# Mutating a minibinder against a single-stranded DNA-binding protein

The target is a single-stranded DNA-binding protein from the Bacteroidota/Chlorobiota group.

Target sequence: MSRSLNKVMLIGNIGKDPEVNFTPSGIPVATFSLATTEAWKDKDGHFQEKTEWHTIISWRGLAEIAQRHIHKGAKLYVEGRIQSRTFDDKDGHRRYFTEILADNIIMLDTKQRADGSPNDTHSQGNSPENQHNPIHPNNDIPF

Starting binder: SEKETERLMQQVFEAHDQIMFGKEDGELDSPETQADIKLFYELAEALRKEDPETYERVMEYIARQ

A model of the two together, with the target as the first chain:
């Protein structure tokens, strides 16, 4: 029996709240897009930045976590299995799908509940500053 | 609508993938995989009602796997 490895591991931010649906039997499914951003210097010497969007699908307990705890701008570590398919729709258009079926999700927002402070340590800005920075991946912490 | 068709189609594919992963892991008899099988057919029926042409193409694609 041959063995293979299908594993993807990503750290990034989600673009908007997860879309959560339930089956008739009550099984939750959550879908969200995770952005990973890389920066480099191009051949003309200019700093460039590319954001890649990944479709993440989570089921059952992971979907419940996504519904309850993951919101626009959250920083996540996601690992899972990737599936790609090429599908010709009824109009003859070829569609390409690449999705990551999550096996594990870890929230990476850095919070430290200090007893003496209100719980808005996560709210330095509250609004997750949608517009991050332009080019430079941050100086360090991010990874 | 096209958006509903797309959503249902994606969910049918996703449910099928969950079934196939359970099969590859040797867990076809597990309650989770059996629930995924039930879900797959429920979503497939919803897709058939929403867009029968897309349903047939999706099912043909799945059958070739």
């Amino acid at each position: 029996m041959s063995r293979s490895l299908n594993k993807v591991m990503l750290i990034g931010n989600i673009g908007k709240d997860p879309e959560v649906n339930f089956t008739p039997s009550g099984i939750p499914v959550a879908t969200f897009s995770l952005a990973t951003t890389e920066a480099w210097k191009d051949k003309d010497g200019h700093f460039q930045e590319k954001t890649e969007w990944h479709t993440i699908i989570s089921w059952r307990g992971l979907a419940e976590i996504a519904q309850r705890h993951i919101h626009k701008g959250a920083k996540l570590y996601v690992e899972g299995r990737i599936q790609s398919r090429t599908f010709d729709d009824k109009d003859g258009h070829r569609r390409y799908f690449t999705e990551i079926l999550a096996d594990n999700i870890i929230m990476l927002d850095t919070k430290q509940r200090a007893d003496g402070s209100p719980n808005d340590t996560h709210s330095q800005g509250n609004s997750p500053e949608n517009q991050h920075n332009p080019i430079h991946p941050n100086n360090d912490i991010p990874f | 609508s096209e958006k509903e068709t797309e959503r249902l189609m994606q969910q049918v594919f996703e449910a099928h993938d969950q079934i196939m992963f359970g099969k590859e892991d040797g867990e076809l008899d597990s309650p989770e995989t059996q629930a995924d099988i039930k879900l797959f057919y429920e979503l497939a029926e919803a897709l058939r009602k929403e867009d029968p042409e897309t349903y047939e193409r999706v099912m043909e694609y799945i059958a070739r796997q």

All the structures here are computed, and every outcome is a prediction drawn from the modelled interface, with nothing measured.

## Helix 1 and the target's strands

The first mutant, A15->Y in the binder's first helix, ranks worse than the starting design. A15 only grazes the target's W59, and with tyrosine there the binder can no longer be placed reliably. A small side chain at the edge of an interface can look like spare room, but this spot may be too tight for a ring.

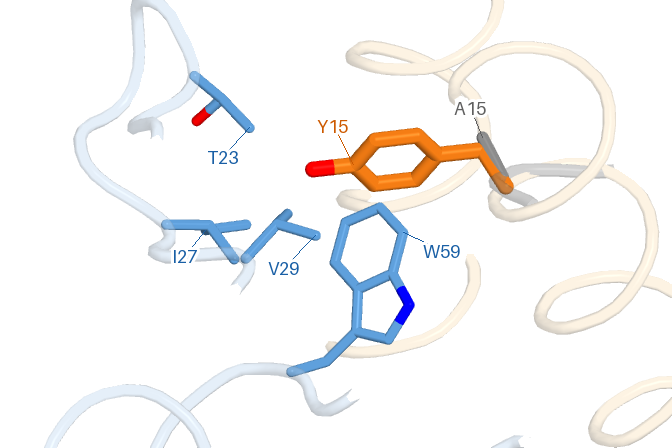
A15->Y laid onto the earlier pose near target T23, I27, V29 and W59, with the old side chain in gray, the new one in orange and the target's residues in blue. In every panel, a dashed line is a polar contact in that particular model; the discussion ignores those that don't recur across predictions.

With M9->L and F13->I together, predicted binding is reduced. In the starting design, binder M9 lies against target F87 and F97, and binder F13 against R85 and F87. The mutant has no trustworthy pose. Both replacements are hydrophobic but shorter and branched, so they may fit this surface poorly, though either could be responsible.

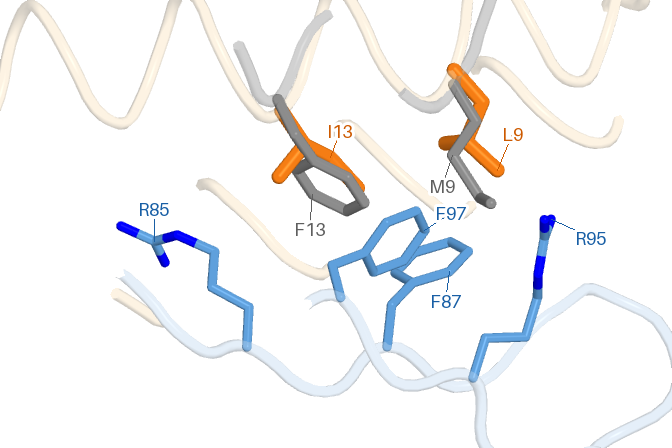
M9->L and F13->I beside target R85, F87, R95 and F97.

F21->Q is predicted to impair binding. The binder's F21 rests on target R81, Q83 and L101, and the model is unsure where the glutamine version sits. Even charged and polar side chains have nonpolar stems, which a phenyl ring probably covers better than an amide does.

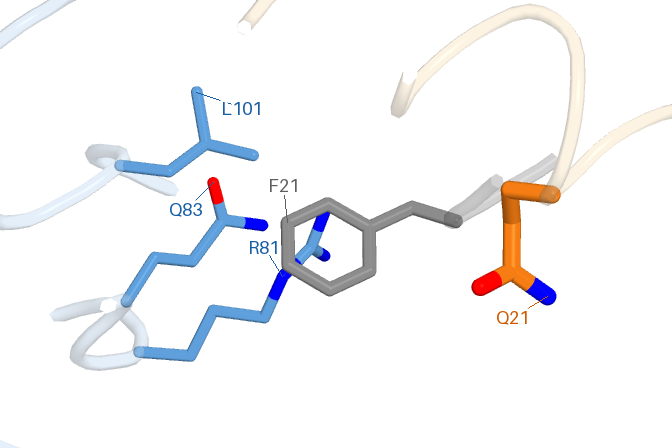
F21->Q beside target R81, Q83 and L101.

Combining F13->E with E32->R gives a mutant that ranks lower. Binder E32, in helix 2, has no consistent target contact, whereas F13 touches both R85 and F87. Glutamate might in principle pair with the target's R85, but no dependable pose emerges. The lost ring is the likelier cause, although this pair cannot establish that.

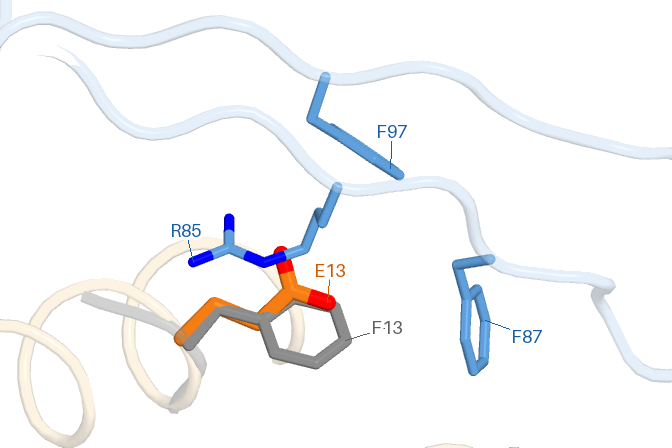
F13->E laid onto the earlier pose, with target R85, F87 and F97.

## Around the target's W59, R60 and R85

A35->E, in helix 2, ranks better and becomes the running best. Alanine and glutamate both just brush the target's R60. The pose shifts, bringing binder Y61 against target T86 and taking binder Q18 off W59. A negative charge near R60 may help, but no salt bridge appears, so the contacts do not really explain the gain.

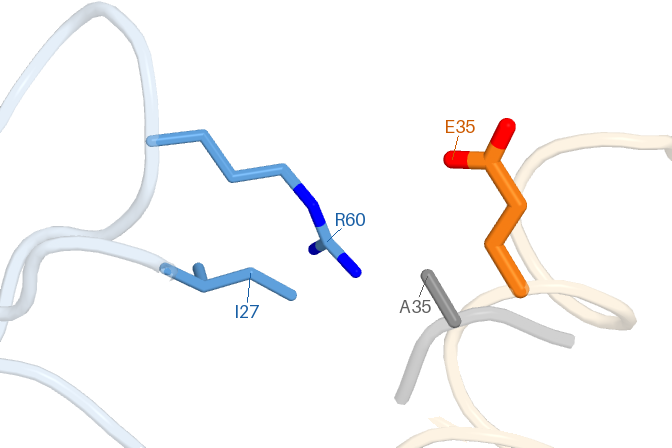
A35->E with target I27 and R60.

The mutant carrying Q18->K and L43->F ranks far lower than the running best. Before the change, binder Q18 touches target L101 and binder L43 touches T23; afterwards the placement is uncertain. Lysine adds positive charge against an arginine-rich face, and phenylalanine adds bulk near T23. Either could be the trouble.

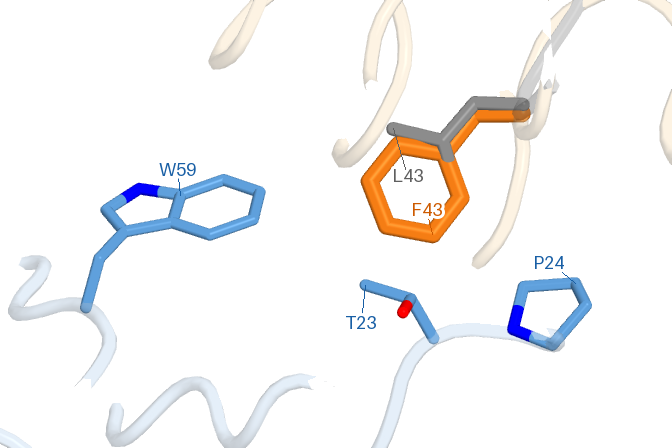
L43->F laid onto the earlier pose, near target T23, P24 and W59.

D17->L with D51->N is predicted to bind much more weakly. Binder D17 sits against target Q83 and forms a salt bridge with R85, while D51, in a binder loop, forms one with K90. Neither replacement is charged, and the model finds no convincing arrangement for the complex. That suggests at least one of these ion pairs matters.

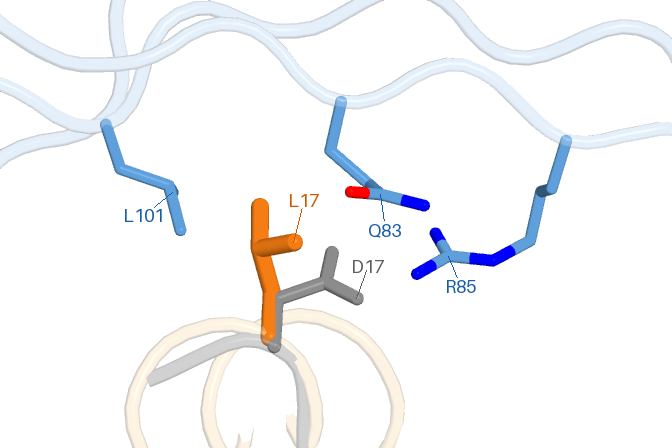
D17->L laid onto the earlier pose, beside target Q83, R85 and L101.

Pairing E6->S with F21->L ranks worse. The mutations remove the acid that pairs with target R95 and the ring that covers R81 and L101, and the resulting pose is unreliable. As F21->Q also ranks lower, position 21 may need an aromatic ring specifically, but the loss of E6 confounds the comparison.

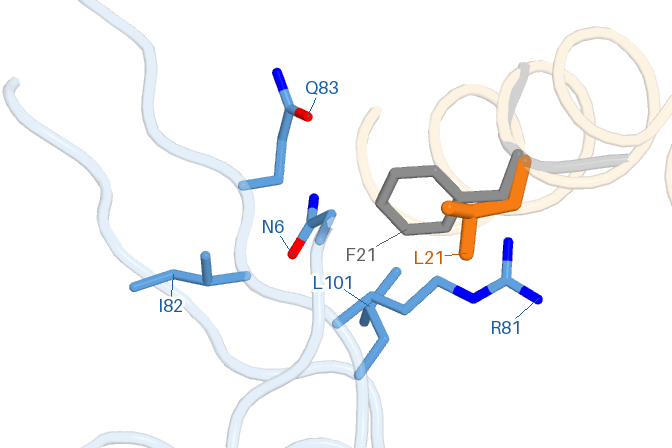
F21->L laid onto the earlier pose, among target N6, R81, I82, Q83 and L101.

E14->Q together with E32->R is predicted to improve binding, and both join the running best. Binder E14 lies on target I57, W59, E99 and L101, which puts its negative charge close to that of E99. Glutamine keeps the I57 and W59 contacts and hydrogen bonds to E99. Binder Q18 also returns to W59, while Y61 leaves T86.

The new R32 comes near the target's R60, a like charge and no obvious help. Replacing the E99 repulsion with a hydrogen bond is thus the more plausible explanation, though E14->Q is never tested alone.

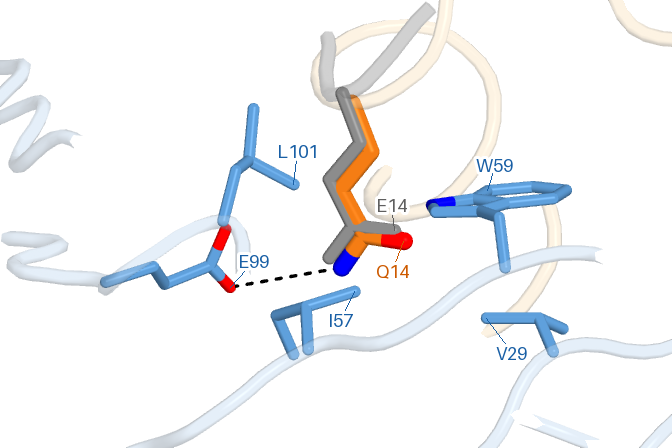
E14->Q with target V29, I57, W59, E99 and L101.

## The patch around the target's F87

For F13->V plus V58->I, predicted binding is sharply reduced. Binder F13 and V58, the latter in helix 3, both lean on target F87, and the mutant cannot be positioned with any certainty. An extra carbon at position 58 seems unlikely to make up for a whole ring at 13, and it could cause crowding of its own.

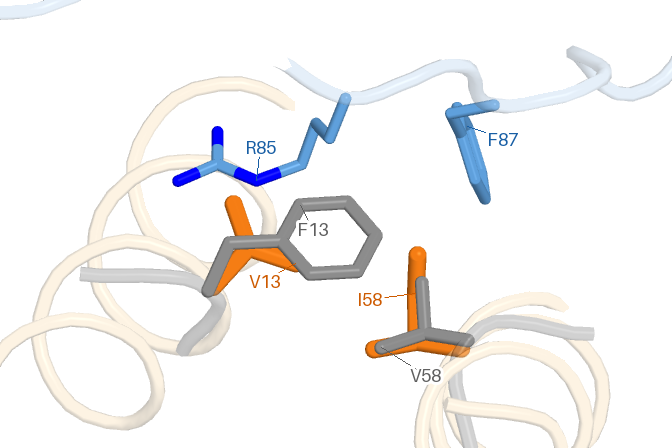
F13->V and V58->I beside target R85 and F87.

F13->I on its own ranks far worse. Isoleucine still touches target R85 but loses F87. Other contacts go too: binder Q10 with target F97, Q14 with I57, and E42 with P24. Because this is a single mutation, it shows that hydrophobicity alone is not enough here. The flat ring probably seats the helix and so supports contacts some distance away.

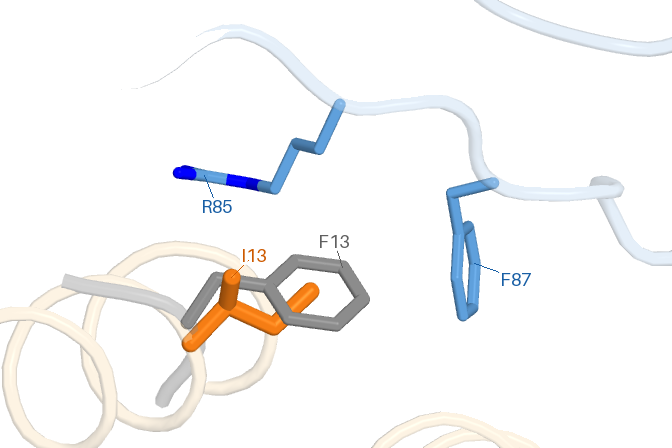
F13->I beside target R85 and F87.

F13->Y is predicted to impair binding severely. Tyrosine likewise keeps R85 and loses F87. Binder L39 gains target I27, but E42 leaves P24, and both D51 and E53 lose their hold on K90. The only chemical difference is a hydroxyl, so the site apparently has no room or no partner for it. Even a conservative swap can be costly in a close fit.

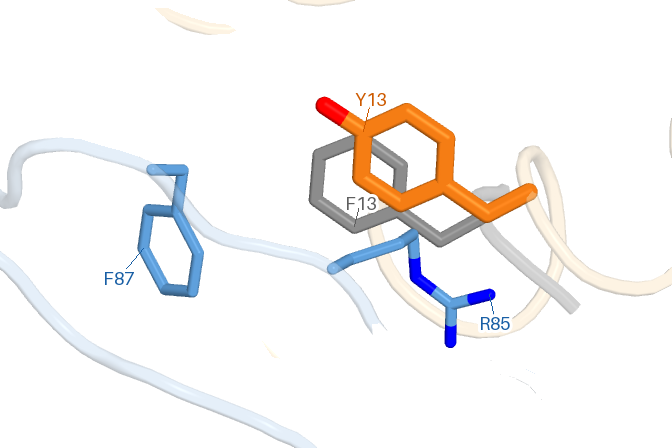
F13->Y beside target R85 and F87.

The double alanine mutant, E6->A and E53->A, ranks lower. Binder E6 gives up its salt bridge with target R95, and E53 its contact with K90; neither alanine makes a lasting contact. A new hydrogen bond from binder Y61 to the backbone of target T86 does not compensate. These outlying acids seem to contribute, although their shares cannot be separated.

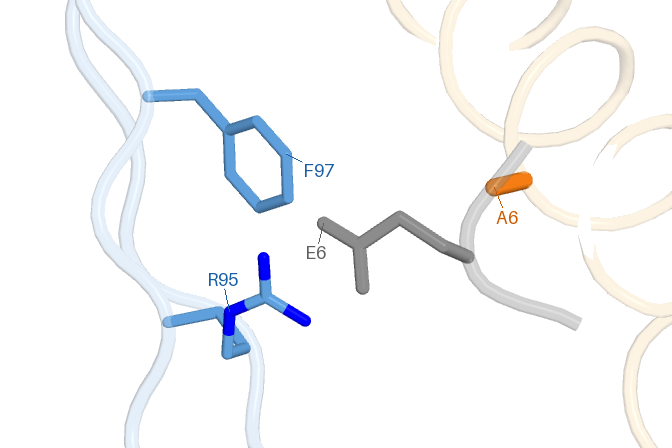
E6->A with target R95 and F97.

## The target's N21 to V29 stretch and its neighbors

Q11->M leaves predicted binding essentially unchanged, so the running best keeps glutamine. Binder Q11 touches target W59, whereas methionine touches V29, and binder Q18 picks up L101. Position 11 appears to trade one modest contact for another.

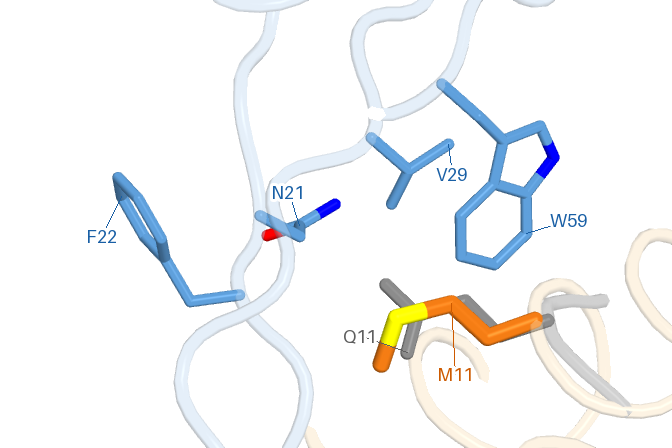
Q11->M near target N21, F22, V29 and W59.

R7->M with D36->N ranks higher, and the pair is carried forward. Methionine at binder position 7 lies against target N21, as arginine did. At position 36, a salt bridge with target R60 becomes a hydrogen bond. Binder Q14 gains a hydrogen bond to W59 and R32 settles against R60, while E42 loses P24.

Methionine may offer a similarly long side chain without a positive charge facing a basic surface, but neither mutation can be credited individually. A design can evidently give up a salt bridge and still rank better.

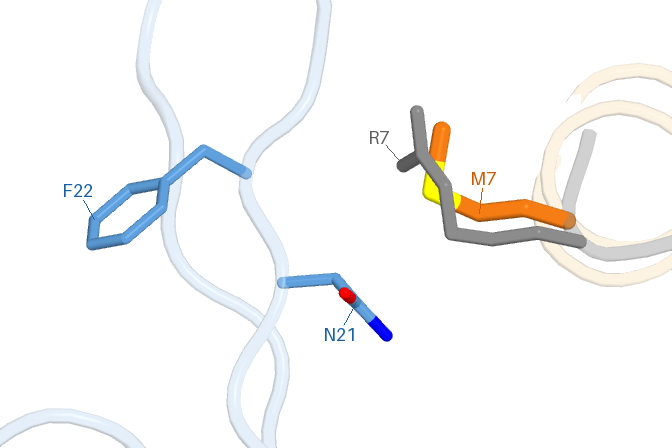
R7->M beside target N21 and F22.

M7->Q plus Q11->H ranks about level with the running best and is not kept. Binder Q7 stays against target N21 and adds a hydrogen bond to it, and H11 reaches V29 as well as W59. Binder E42 also hydrogen bonds to T23 and regains P24. The extra contacts bring no net gain, perhaps because polar groups must shed water to make them.

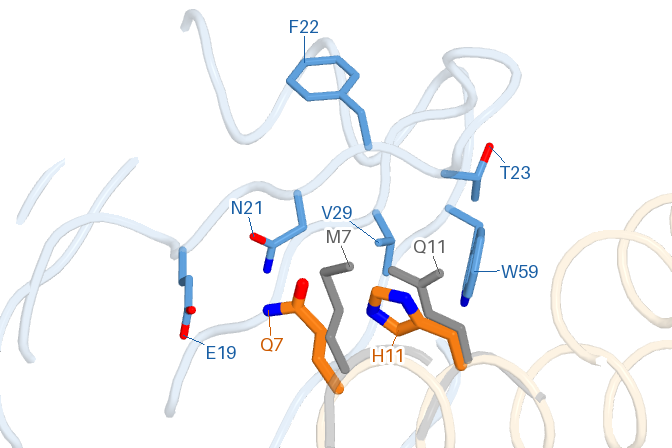
Q11->H and M7->Q among target E19, N21, F22, T23, V29 and W59.

A mutant with Q10->Y and E42->R is predicted to bind far more weakly. In the running best, binder Q10 only skims target F97, while E42 sits against S25 and hydrogen bonds to its side chain and backbone. The mutant has no credible pose. Arginine reverses the charge and cannot accept hydrogen bonds as glutamate does, and tyrosine may crowd F97, so both are suspects.

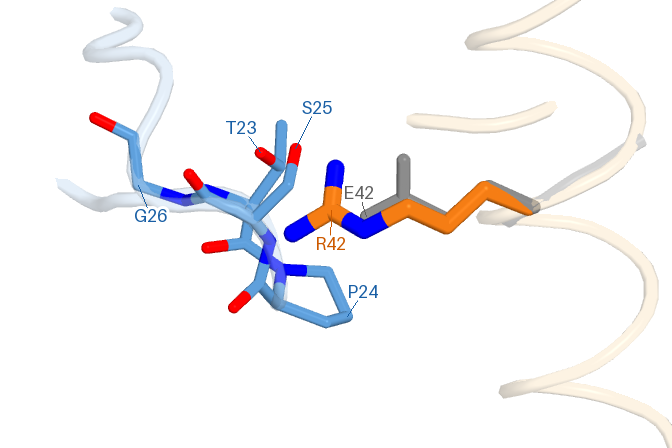
E42->R laid onto the earlier pose, beside target T23, P24, S25 and G26.

Q11->F is predicted to bind more tightly and becomes the running best. Where glutamine touches only target W59, phenylalanine nestles among N21, F22, T23, V29 and W59, and binder L8 now meets P24. In exchange, binder Q14 loses its hydrogen bond to E99 and its contact with L101, and E42 no longer lies against S25.

Methionine at this position makes no real difference, nor does histidine alongside M7->Q. A large nonpolar ring therefore seems to fill this hollow in a way that a flexible chain or a smaller polar ring does not.

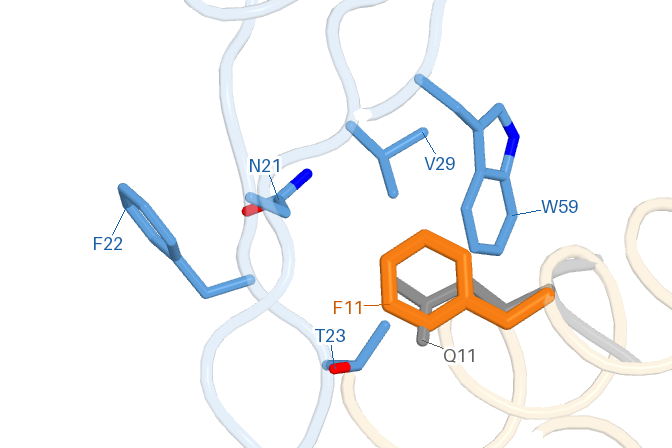
Q11->F among target N21, F22, T23, V29 and W59.

## Helix 3 and the target's K90

With E53->M, predicted binding stays about the same, and E53 is retained. Both side chains lie against target K90. Binder Q14 regains L101, while R57 loses D89. Together with the double alanine mutant, this suggests that position 53 does not need its charge, though a long side chain may still be useful.

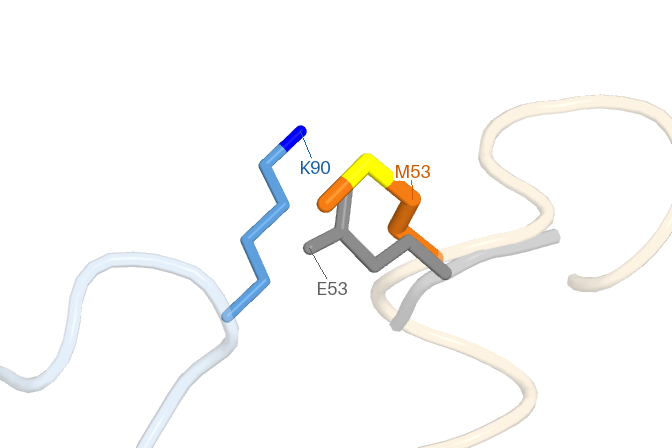
E53->M beside target K90.

## The whole interface

The best design overall carries R7->M, Q11->F, E14->Q, E32->R, A35->E and D36->N. It ranks far better than the starting design, and its interface is predicted with confidence.

Final binder: SEKETEMLMQFVFQAHDQIMFGKEDGELDSPRTQENIKLFYELAEALRKEDPETYERVMEYIARQ

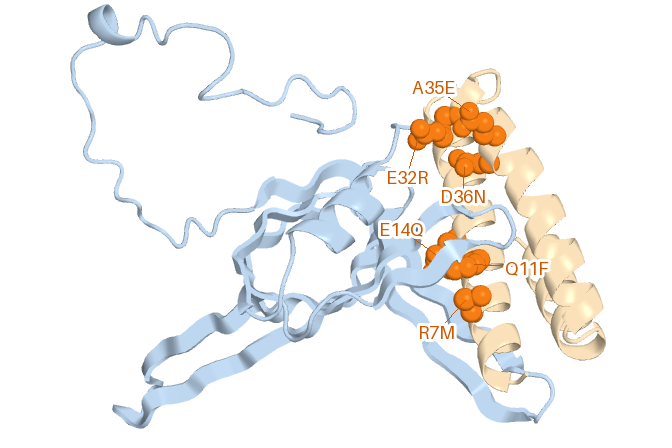
The final complex, with the target in pale blue, the binder in pale orange and the side chains that differ from the start as orange spheres.

The predictions favor a binder whose first helix lays phenylalanines across the target's strands. Binder F13 belongs against R85 and F87, where even isoleucine or tyrosine costs a great deal. F11 suits the hollow by T23, V29 and W59, and F21 covers R81, Q83 and L101. Binder M9, R57, V58 and Y61 complete the cover over target F87.

Around these rings, the models favor keeping acids opposite the target's basic residues: binder E6 with R95, D17 with R85, E24 and D25 with R81, and D51 with K90. The evidence comes from the modelled contacts and from paired mutations, so the worth of each is uncertain. Near the target's acidic E99, a neutral amide at position 14 appears preferable. Beside R60, the favored design has E35 and a neutral N36, and positions 7 and 53 seem fairly tolerant.

The predictions argue against replacing F13 or F21, putting a bulky ring at position 15, or neutralizing D17 and D51 together. Q18->K with L43->F and Q10->Y with E42->R are also best avoided, since each pair adds both bulk and positive charge against an already basic face.